Researcher: The target is a DUF1492 domain-containing protein from Eubacteriales.

Target sequence: MDIKEYLNQIQRYEKVINNKLEEIEHLKLLATSISASAYGIERVQTSGSQDKIGDTIAKLVDAQRELADNVVELMDKKQKLIDVIESVKNPQYYDFLYKRYIEGKKLTVIADEMEYSEEYIKQFHGRAVNYVKEMLNFKS

Starting nanobody, numbered sequentially along the chain: DVQLVESGGGLVQPGGSLRLSCAASESISGIKIMAWYRQGPGEQRELVAVIVGESITIYADSVKGRFTISRDNAKNMVYLLMSNLRPEDTAVYYCNRPNVNPWGQGTQVTVSS

Co-folded model of the target and the binder:
């Protein structure tokens, strides 16, 4: 198990969700454009226009279903990661891990909030990650 | 840090309706996922409803068909319309972004005759 992949899973799912939202918006716009075009040639309808509308709606339904599945999985993954971080006894490691991996803040923002230098936060990041890696190995 | 304040809870009879509100301290137009959670007495907090973007909604099976989540980005508000309320809907309700702690105070909903 790669500890950084485990800790970054929230951000990964957020990216997947954002990409799926963009796909859904594109498909909605395409469906509107295809419908307008088909309406404009009402007397001579072609199977191509109906096939394109049907294909686009099918893709839209599939994308919405995939989005819902991804969001449900994100919520489950987030709760499990929160439970792990809540078990951290060191207050500074807890604060950092929550800001970094649950709230998704950049290291520079966290350094400012915790009143650490940018050089120190990089070293602190490594120690906090190693702490969780060891904690999970002992618990599992 | 976005602060979220829940309101609109209260005591209601079974079969009744309530509309919960969630006021954000900052613009939520760039926030893609907003959710309602609830926590009953002695229970863990559970997901109730999610709104993704402006109109994609996901509901827990226990509330599907009875609850409606919506958002108004111009007013920085998220809503939960609850209908046909049951005693098991009794809980403190929380609004949040899925990636953000701390939780707000919540708003109490009590369904009792």
């Amino acid at each position: 198990m790669d500890i950084k992949e485990y800790l970054n899973q929230i951000q990964r799912y957020e990216k997947v969700i954002n990409n799926k939202l963009e796909e859904i918006e594109h498909l909605k716009l395409l469906a509107t454009s295809i419908s307008a075009s088909a309406y404009g040639i009402e007397r001579v309808q072609t199977s191509g226009s109906q096939d394109k509308i049907g294909d686009t709606i099918a893709k839209l339904v599939d994308a919405q279903r995939e989005l819902a599945d991804n969001v449900v999985e994100l919520m489950d993954k987030k709760q499990k990661l929160i439970d792990v971080i809540e078990s951290v006894k060191n207050p500074q490691y807890y604060d950092f891990l929550y800001k970094r991996y649950i709230e998704g803040k950049k290291l520079t923002v966290i350094a400012d909030e915790m009143e650490y230098s940018e050089e120190y936060i990089k070293q602190f990041h490594g120690r906090a990650v190693n702490y969780v890696k060891e904690m999970l190995n002992f618990k599992s | 840090d976005v602060q979220l304040v829940e309101s609109g809870g209260g005591l209601v009879q079974p079969g009744g309706s309530l509309r919960l509100s969630c006021a954000a301290s900052e613009s939520i137009s760039g926030i893609k996922i907003m959710a309602w959670y609830r926590q009953g007495p002695g229970e863990q907090r559970e997901l109730v409803a999610v709104i993704v973007g402006e109109s994609i909604t996901i509901y827990a099976d226990s509330v599907k068909g009875r609850f409606t989540i919506s958002r108004d980005n111009a007013k920085n508000m998220v809503y939960l319309l609850m209908s046909n309320l049951r005693p098991e809907d009794t809980a403190v309700y929380y609004c949040n972004r899925p990636n953000v702690n701390p939780w707000g105070q919540g708003t109490q909903v009590t369904v009792s005759s």

Modeller: All structures and effects on binding here are computed predictions, not laboratory measurements.

Researcher: What would you expect if I56Y were applied to the binder?

Modeller: Expect weaker binding, likely. Ile56, in CDR2, rests against the target's Gln64 and Leu67. With tyrosine there, the binder cannot be placed reliably. The ring may be too bulky for that helical surface, but there are no new contacts to confirm it. The starting design remains the incumbent, our best so far.

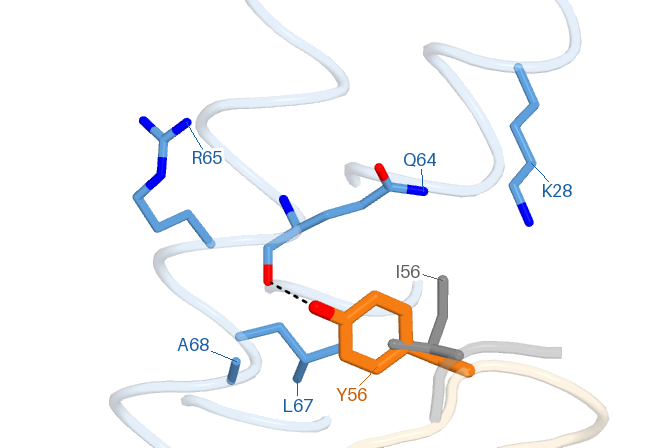
I56Y beside target Lys28, Gln64, Leu67 and Ala68, with the old side chain gray, the new one orange and target residues blue. These views use one predicted model apiece and draw its polar contacts as dashes; a bond that most other predictions lack is treated as absent in the text.

Researcher: What does V50L do to affinity?

Modeller: It leaves predicted affinity about the same. Val50, in CDR2, touches the target's Val71 and Met75, while leucine keeps only Met75. Either aliphatic side chain seems acceptable beside this hydrophobic patch, but the longer one offers no advantage, so Val50 stays.

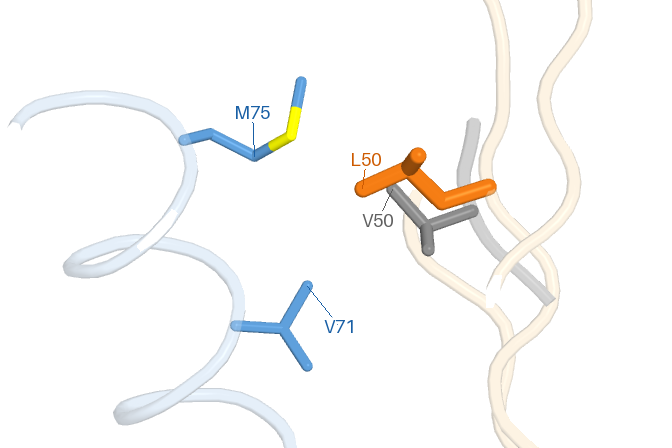
V50L with target Val71 and Met75.

Researcher: Would P98M tighten or loosen the grip on the target?

Modeller: Tighten it, by prediction. Pro98, in CDR3, lies against target Met75 and makes a backbone hydrogen bond to target Lys78. Methionine keeps both and also reaches target Leu74, while the binder's Asn99 gains contact with target Ile82. A long, flexible, nonpolar side chain probably covers this surface more fully than proline's compact ring. This design becomes the incumbent.

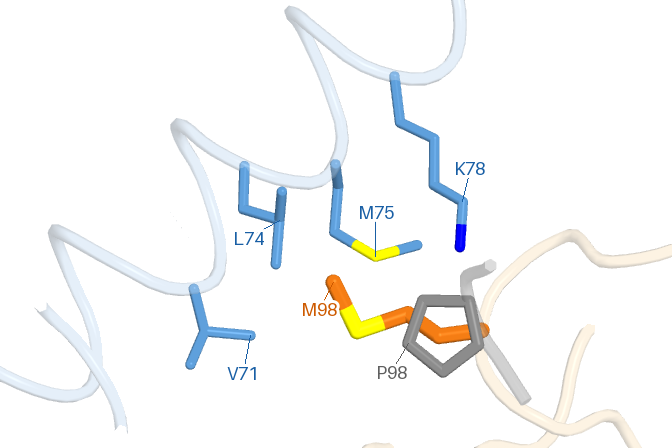
P98M with target Val71, Leu74, Met75 and Lys78.

Researcher: Assume M98V is introduced next. Is binding predicted to drop?

Modeller: Yes, it's predicted to drop. Valine retains the contact with target Met75 and the backbone bond to Lys78, but loses Leu74. Elsewhere, binder Val50 gains target Met75 and binder Ile56 loses target Ile24. Proline and valine both miss Leu74, which suggests that reach matters here as well as hydrophobicity. Met98 stays.

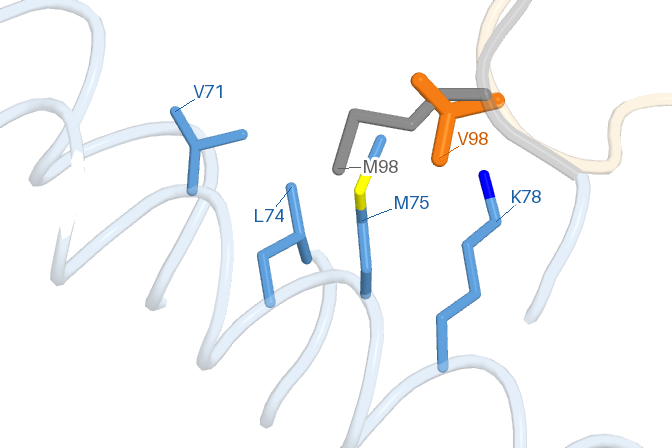
M98V with target Val71, Leu74, Met75 and Lys78.

Researcher: What would you expect from V52S+N101Q?

Modeller: Expect weaker binding, probably. Val52, in CDR2, nestles among the target's Leu21, Leu67 and Val71, whereas serine only grazes Ile17, Leu21 and Leu67. In CDR3, Gln101 keeps asparagine's packing and backbone hydrogen bond with target Tyr98. A small polar group in a hydrophobic patch is a plausible cost, though the edits aren't separated. Neither is kept.

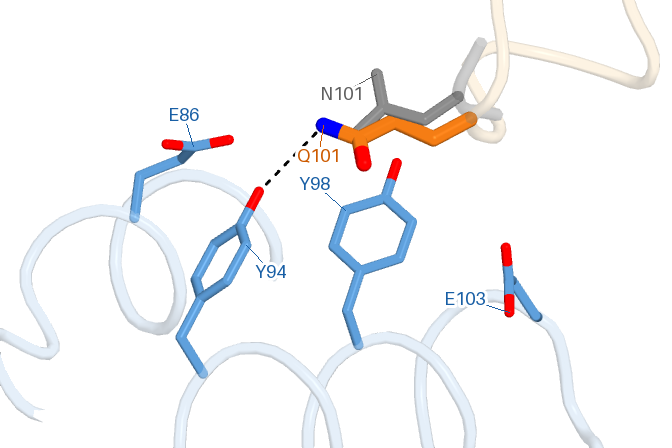
N101Q with target Glu86, Tyr94, Tyr98 and Glu103.

Researcher: What does V100I do to affinity?

Modeller: It leaves modelled affinity roughly where it is. Val100, in CDR3, only skims the target's Lys78, Tyr98 and Glu103. Isoleucine adds an equally faint touch on target Ile102. The position seems too loosely engaged for an extra carbon to matter, and the incumbent stands.

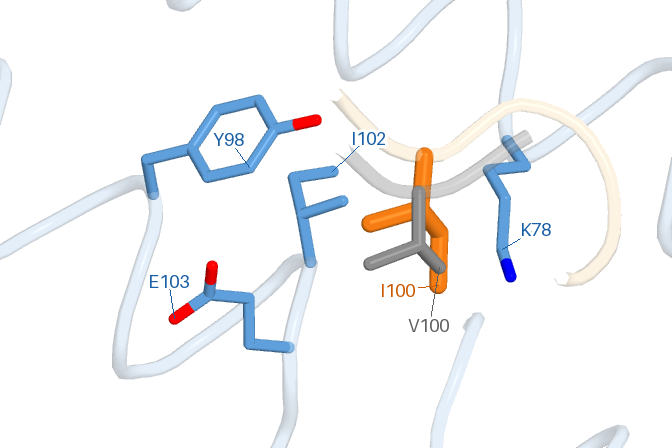
V100I with target Lys78, Tyr98, Ile102 and Glu103.

Researcher: Would V52R+R97Y tighten or loosen the grip?

Modeller: Loosen it greatly, the prediction says. In the incumbent, Val52 sits against target Leu21, Leu67 and Val71, and Arg97 in CDR3 brushes target Lys78. The edited binder has no dependable placement, so contacts can't explain the result. Putting a long, charged arginine among nonpolar residues could be costly, but the tyrosine may contribute too. Both edits are dropped.

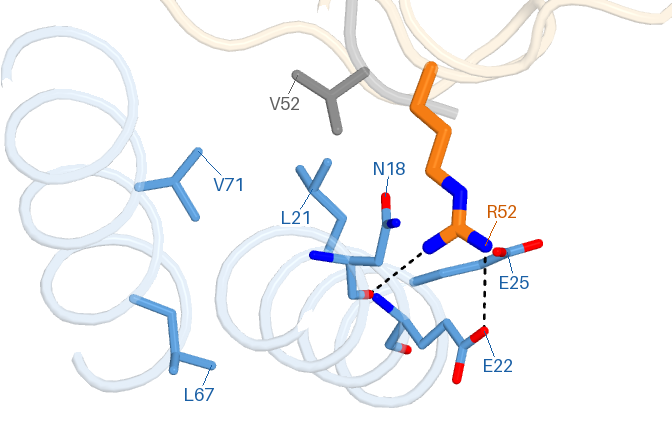
V52R with target Asn18, Leu21, Glu22, Glu25, Leu67 and Val71.

Researcher: Assume N99G+N101R is introduced. Is binding predicted to drop?

Modeller: No, it's predicted to rise. Both edits are in CDR3. Arg101 keeps the packing and backbone bond with target Tyr98, and adds a salt bridge to target Glu86 and a hydrogen bond to target Tyr94. Arginine's length and charge plausibly let it engage partners beyond asparagine's reach.

Gly99 gives up a hydrogen bond to target Gln79 and most of the contact with Ile82, and binder Met98 loses its backbone bond to target Lys78. The binder's Ile33 and Val50 gain target Val71 and Met75 respectively, while its Asp1 comes near the similarly charged target Glu103. The pair shares the credit, and this design is the new incumbent.

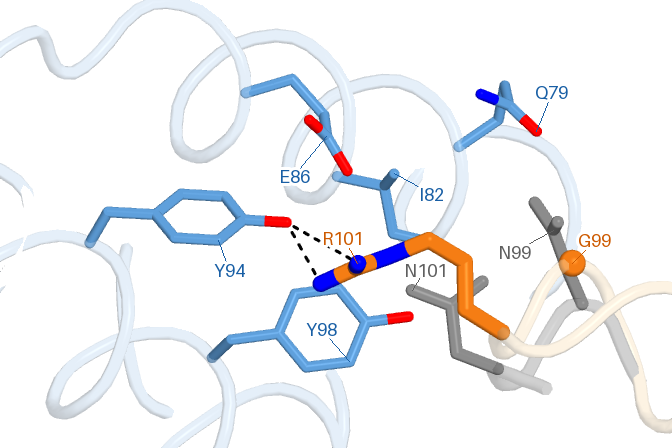
N99G+N101R with target Gln79, Ile82, Glu86, Tyr94 and Tyr98.

Researcher: What would you expect if K32P+R101G were applied?

Modeller: Expect much weaker binding. Lys32, in CDR1, lies along target Asn18 and Leu21, and Arg101 engages target Glu86, Tyr94 and Tyr98. After the edits, no trustworthy arrangement emerges. Glycine removes the arginine side chain and proline may distort CDR1, but their shares of the loss are unknown. The incumbent is unchanged.

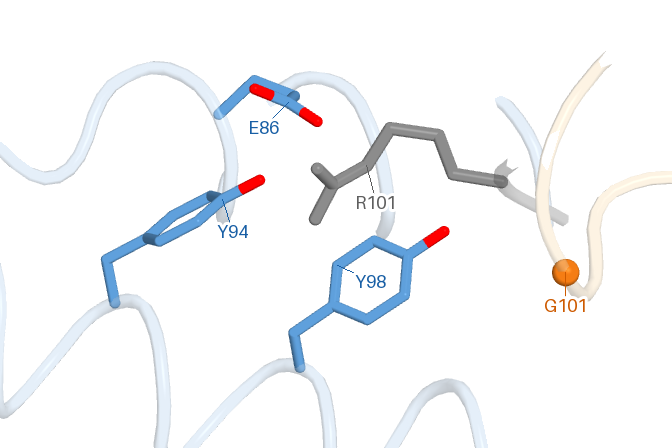
R101G laid onto the earlier design's pose, with target Glu86, Tyr94 and Tyr98.

Researcher: What does I58Y+M98W do to affinity?

Modeller: It sharply reduces predicted affinity. Ile58, in CDR2, contacts target Ala68, Val71 and Val72. Tyrosine trades Val72 for Met75 and hydrogen bonds to the Ala68 backbone. Trp98 keeps methionine's partners, adds target Val71 and restores the backbone bond to Lys78.

Binder Arg101 gains salt bridges to target Asp95 and Glu103 but approaches the target's positive Lys99, and binder Ile33 loses target Ile17 and Val71. With so much gained, the contacts don't readily explain the drop. Perhaps the large rings shift how the binder sits. Neither edit is retained.

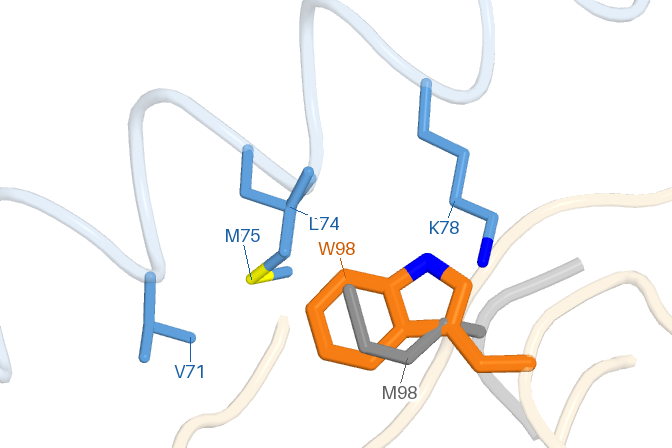
M98W with target Val71, Leu74, Met75 and Lys78.

Researcher: Would I33E+V52I tighten or loosen the grip?

Modeller: Loosen it considerably, as modelled. Ile33, in CDR1, touches target Ile17 and Val71. Glutamate loses both and puts a negative charge near target Glu14. Ile52 keeps valine's contacts with target Leu21, Leu67 and Val71. Repulsion and lost packing at position 33 are a reasonable inference, though neither edit appears alone. The incumbent stays.

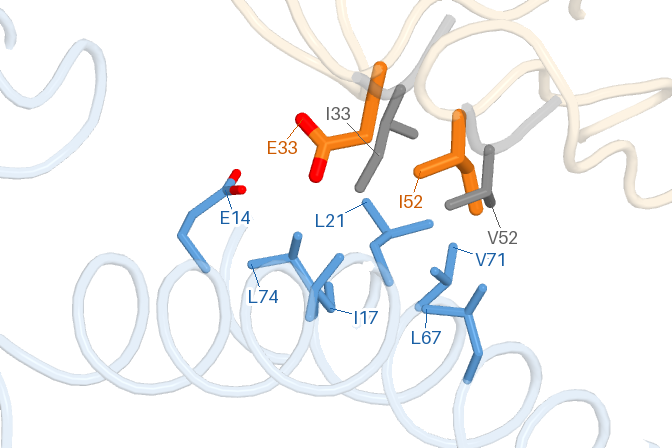
I33E+V52I with target Glu14, Ile17, Leu21, Leu67 and Val71.

Researcher: Assume V52Y is introduced alone. Is binding predicted to drop?

Modeller: Yes, it's predicted to drop steeply. Tyrosine keeps target Val71 and reaches Ile17, but leaves Leu21 and Leu67. CDR1 suffers too: Lys32 loses target Leu21, and Ile33 loses target Ile17 and Val71. The ring probably crowds its neighbours off a patch that suits a compact side chain. Val52 remains.

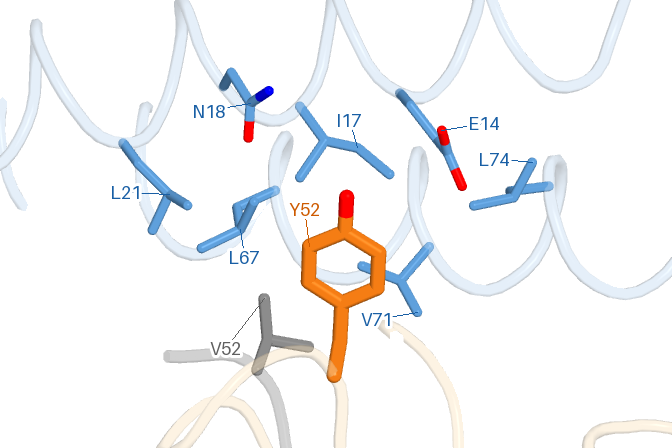
V52Y with target Ile17, Leu21, Leu67 and Val71.

Researcher: What would you expect from I56T+I58V?

Modeller: Expect weaker binding, likely. Ile56 touches target Ile24, Gln64 and Leu67, and threonine keeps only Leu67. Ile58 touches target Ala68, Val71 and Val72, and valine keeps only Ala68. Binder Asp1 moves away from target Glu103, but that apparently can't offset the thinner hydrophobic cover from these smaller CDR2 side chains. Both isoleucines stay.

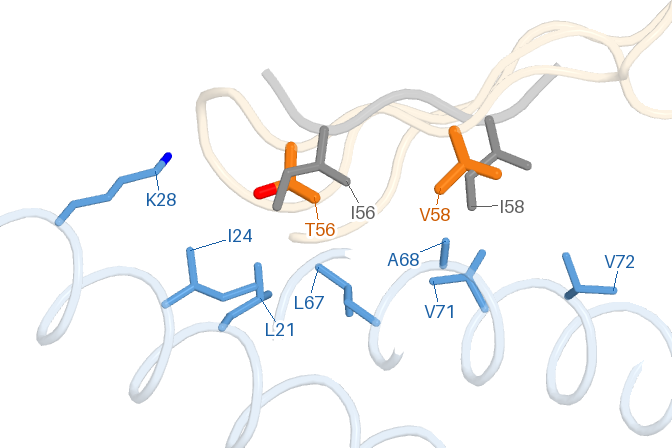
I56T+I58V with target Ile24, Leu67, Ala68, Val71 and Val72.

Researcher: What does G53R+S55I do to affinity?

Modeller: It raises predicted affinity. In CDR2, Gly53 has no consistent contact and Ser55 just brushes target Lys28. Now Arg53 lies against target Leu21, presumably through its aliphatic stem, and Ile55 meets target Ile24. Binder Ile56 also gains target Ala68.

In exchange, binder Ile33 loses target Ile17, Val52 loses target Leu21, and Arg101 loses its salt bridge to target Glu86. Broader nonpolar contact seems to outweigh those losses, though neither edit can take sole credit. This design becomes the incumbent.

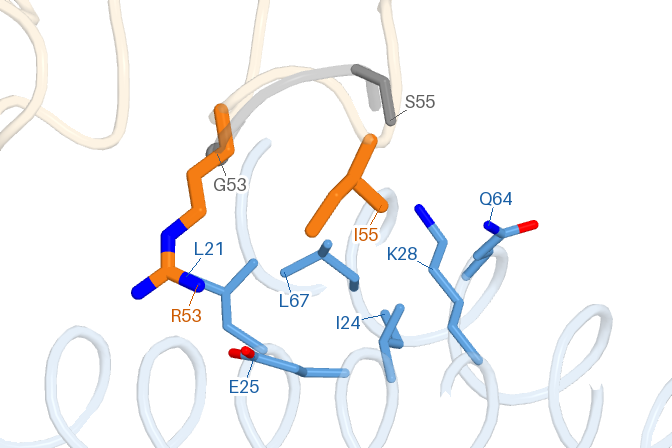
G53R+S55I with target Leu21, Ile24, Glu25 and Lys28.

Researcher: Would I33F+I56V tighten or loosen the grip?

Modeller: Loosen it, by prediction. Ile33 touches only target Val71, and phenylalanine adds Ile17 and Leu74. Val56 keeps target Gln64, Leu67 and Ala68. Binder Met98 swaps its packing against target Lys78 for a backbone hydrogen bond, and Gly99 gains a backbone bond to target Tyr98. These contacts don't clearly account for the decline. The incumbent holds.

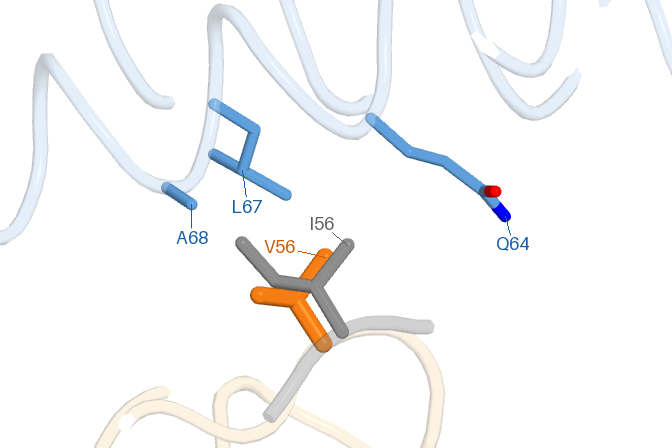
I56V with target Gln64, Leu67 and Ala68.

Researcher: Which design is best overall?

Modeller: The one carrying G53R+S55I+P98M+N99G+N101R. It is predicted to bind far better than the start, with a confidently modelled interface.

Final sequence: DVQLVESGGGLVQPGGSLRLSCAASESISGIKIMAWYRQGPGEQRELVAVIVREIITIYADSVKGRFTISRDNAKNMVYLLMSNLRPEDTAVYYCNRMGVRPWGQGTQVTVSS

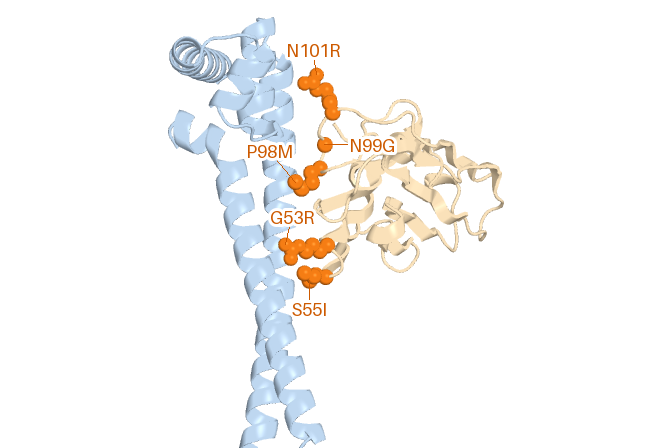
The whole final complex, with the target pale blue, the binder pale orange and side chains that differ from the start as orange spheres.

Researcher: What does this target want from a binder?

Modeller: The predictions favor aliphatic side chains over the target's helical surface around Leu67, Ala68, Val71, Val72, Leu74 and Met75. The binder supplies Ile33, framework Leu47, valine or leucine at 50, compact Val52, and isoleucines at 56 and 58. At 98, flexible methionine does better than proline or valine, probably by reaching target Leu74.

Around that core, they favor long or nonpolar side chains that extend the contact. Binder Lys32 covers target Asn18 and Leu21, and the Arg53 and Ile55 pair covers target Leu21 and Ile24. Arg101, introduced with Gly99, packs and hydrogen bonds with target Tyr94 and Tyr98, and its salt bridge appears dispensable.

They disfavor tyrosine at binder positions 52 and 56. Less certainly, because the edits come in pairs, avoid serine or arginine at 52, negative charge at 33, shrinking 56 and 58, large rings at 58 and 98 together, and proline at 32 with glycine at 101. Added contacts alone don't ensure better predicted binding, especially when they come at a neighbour's expense.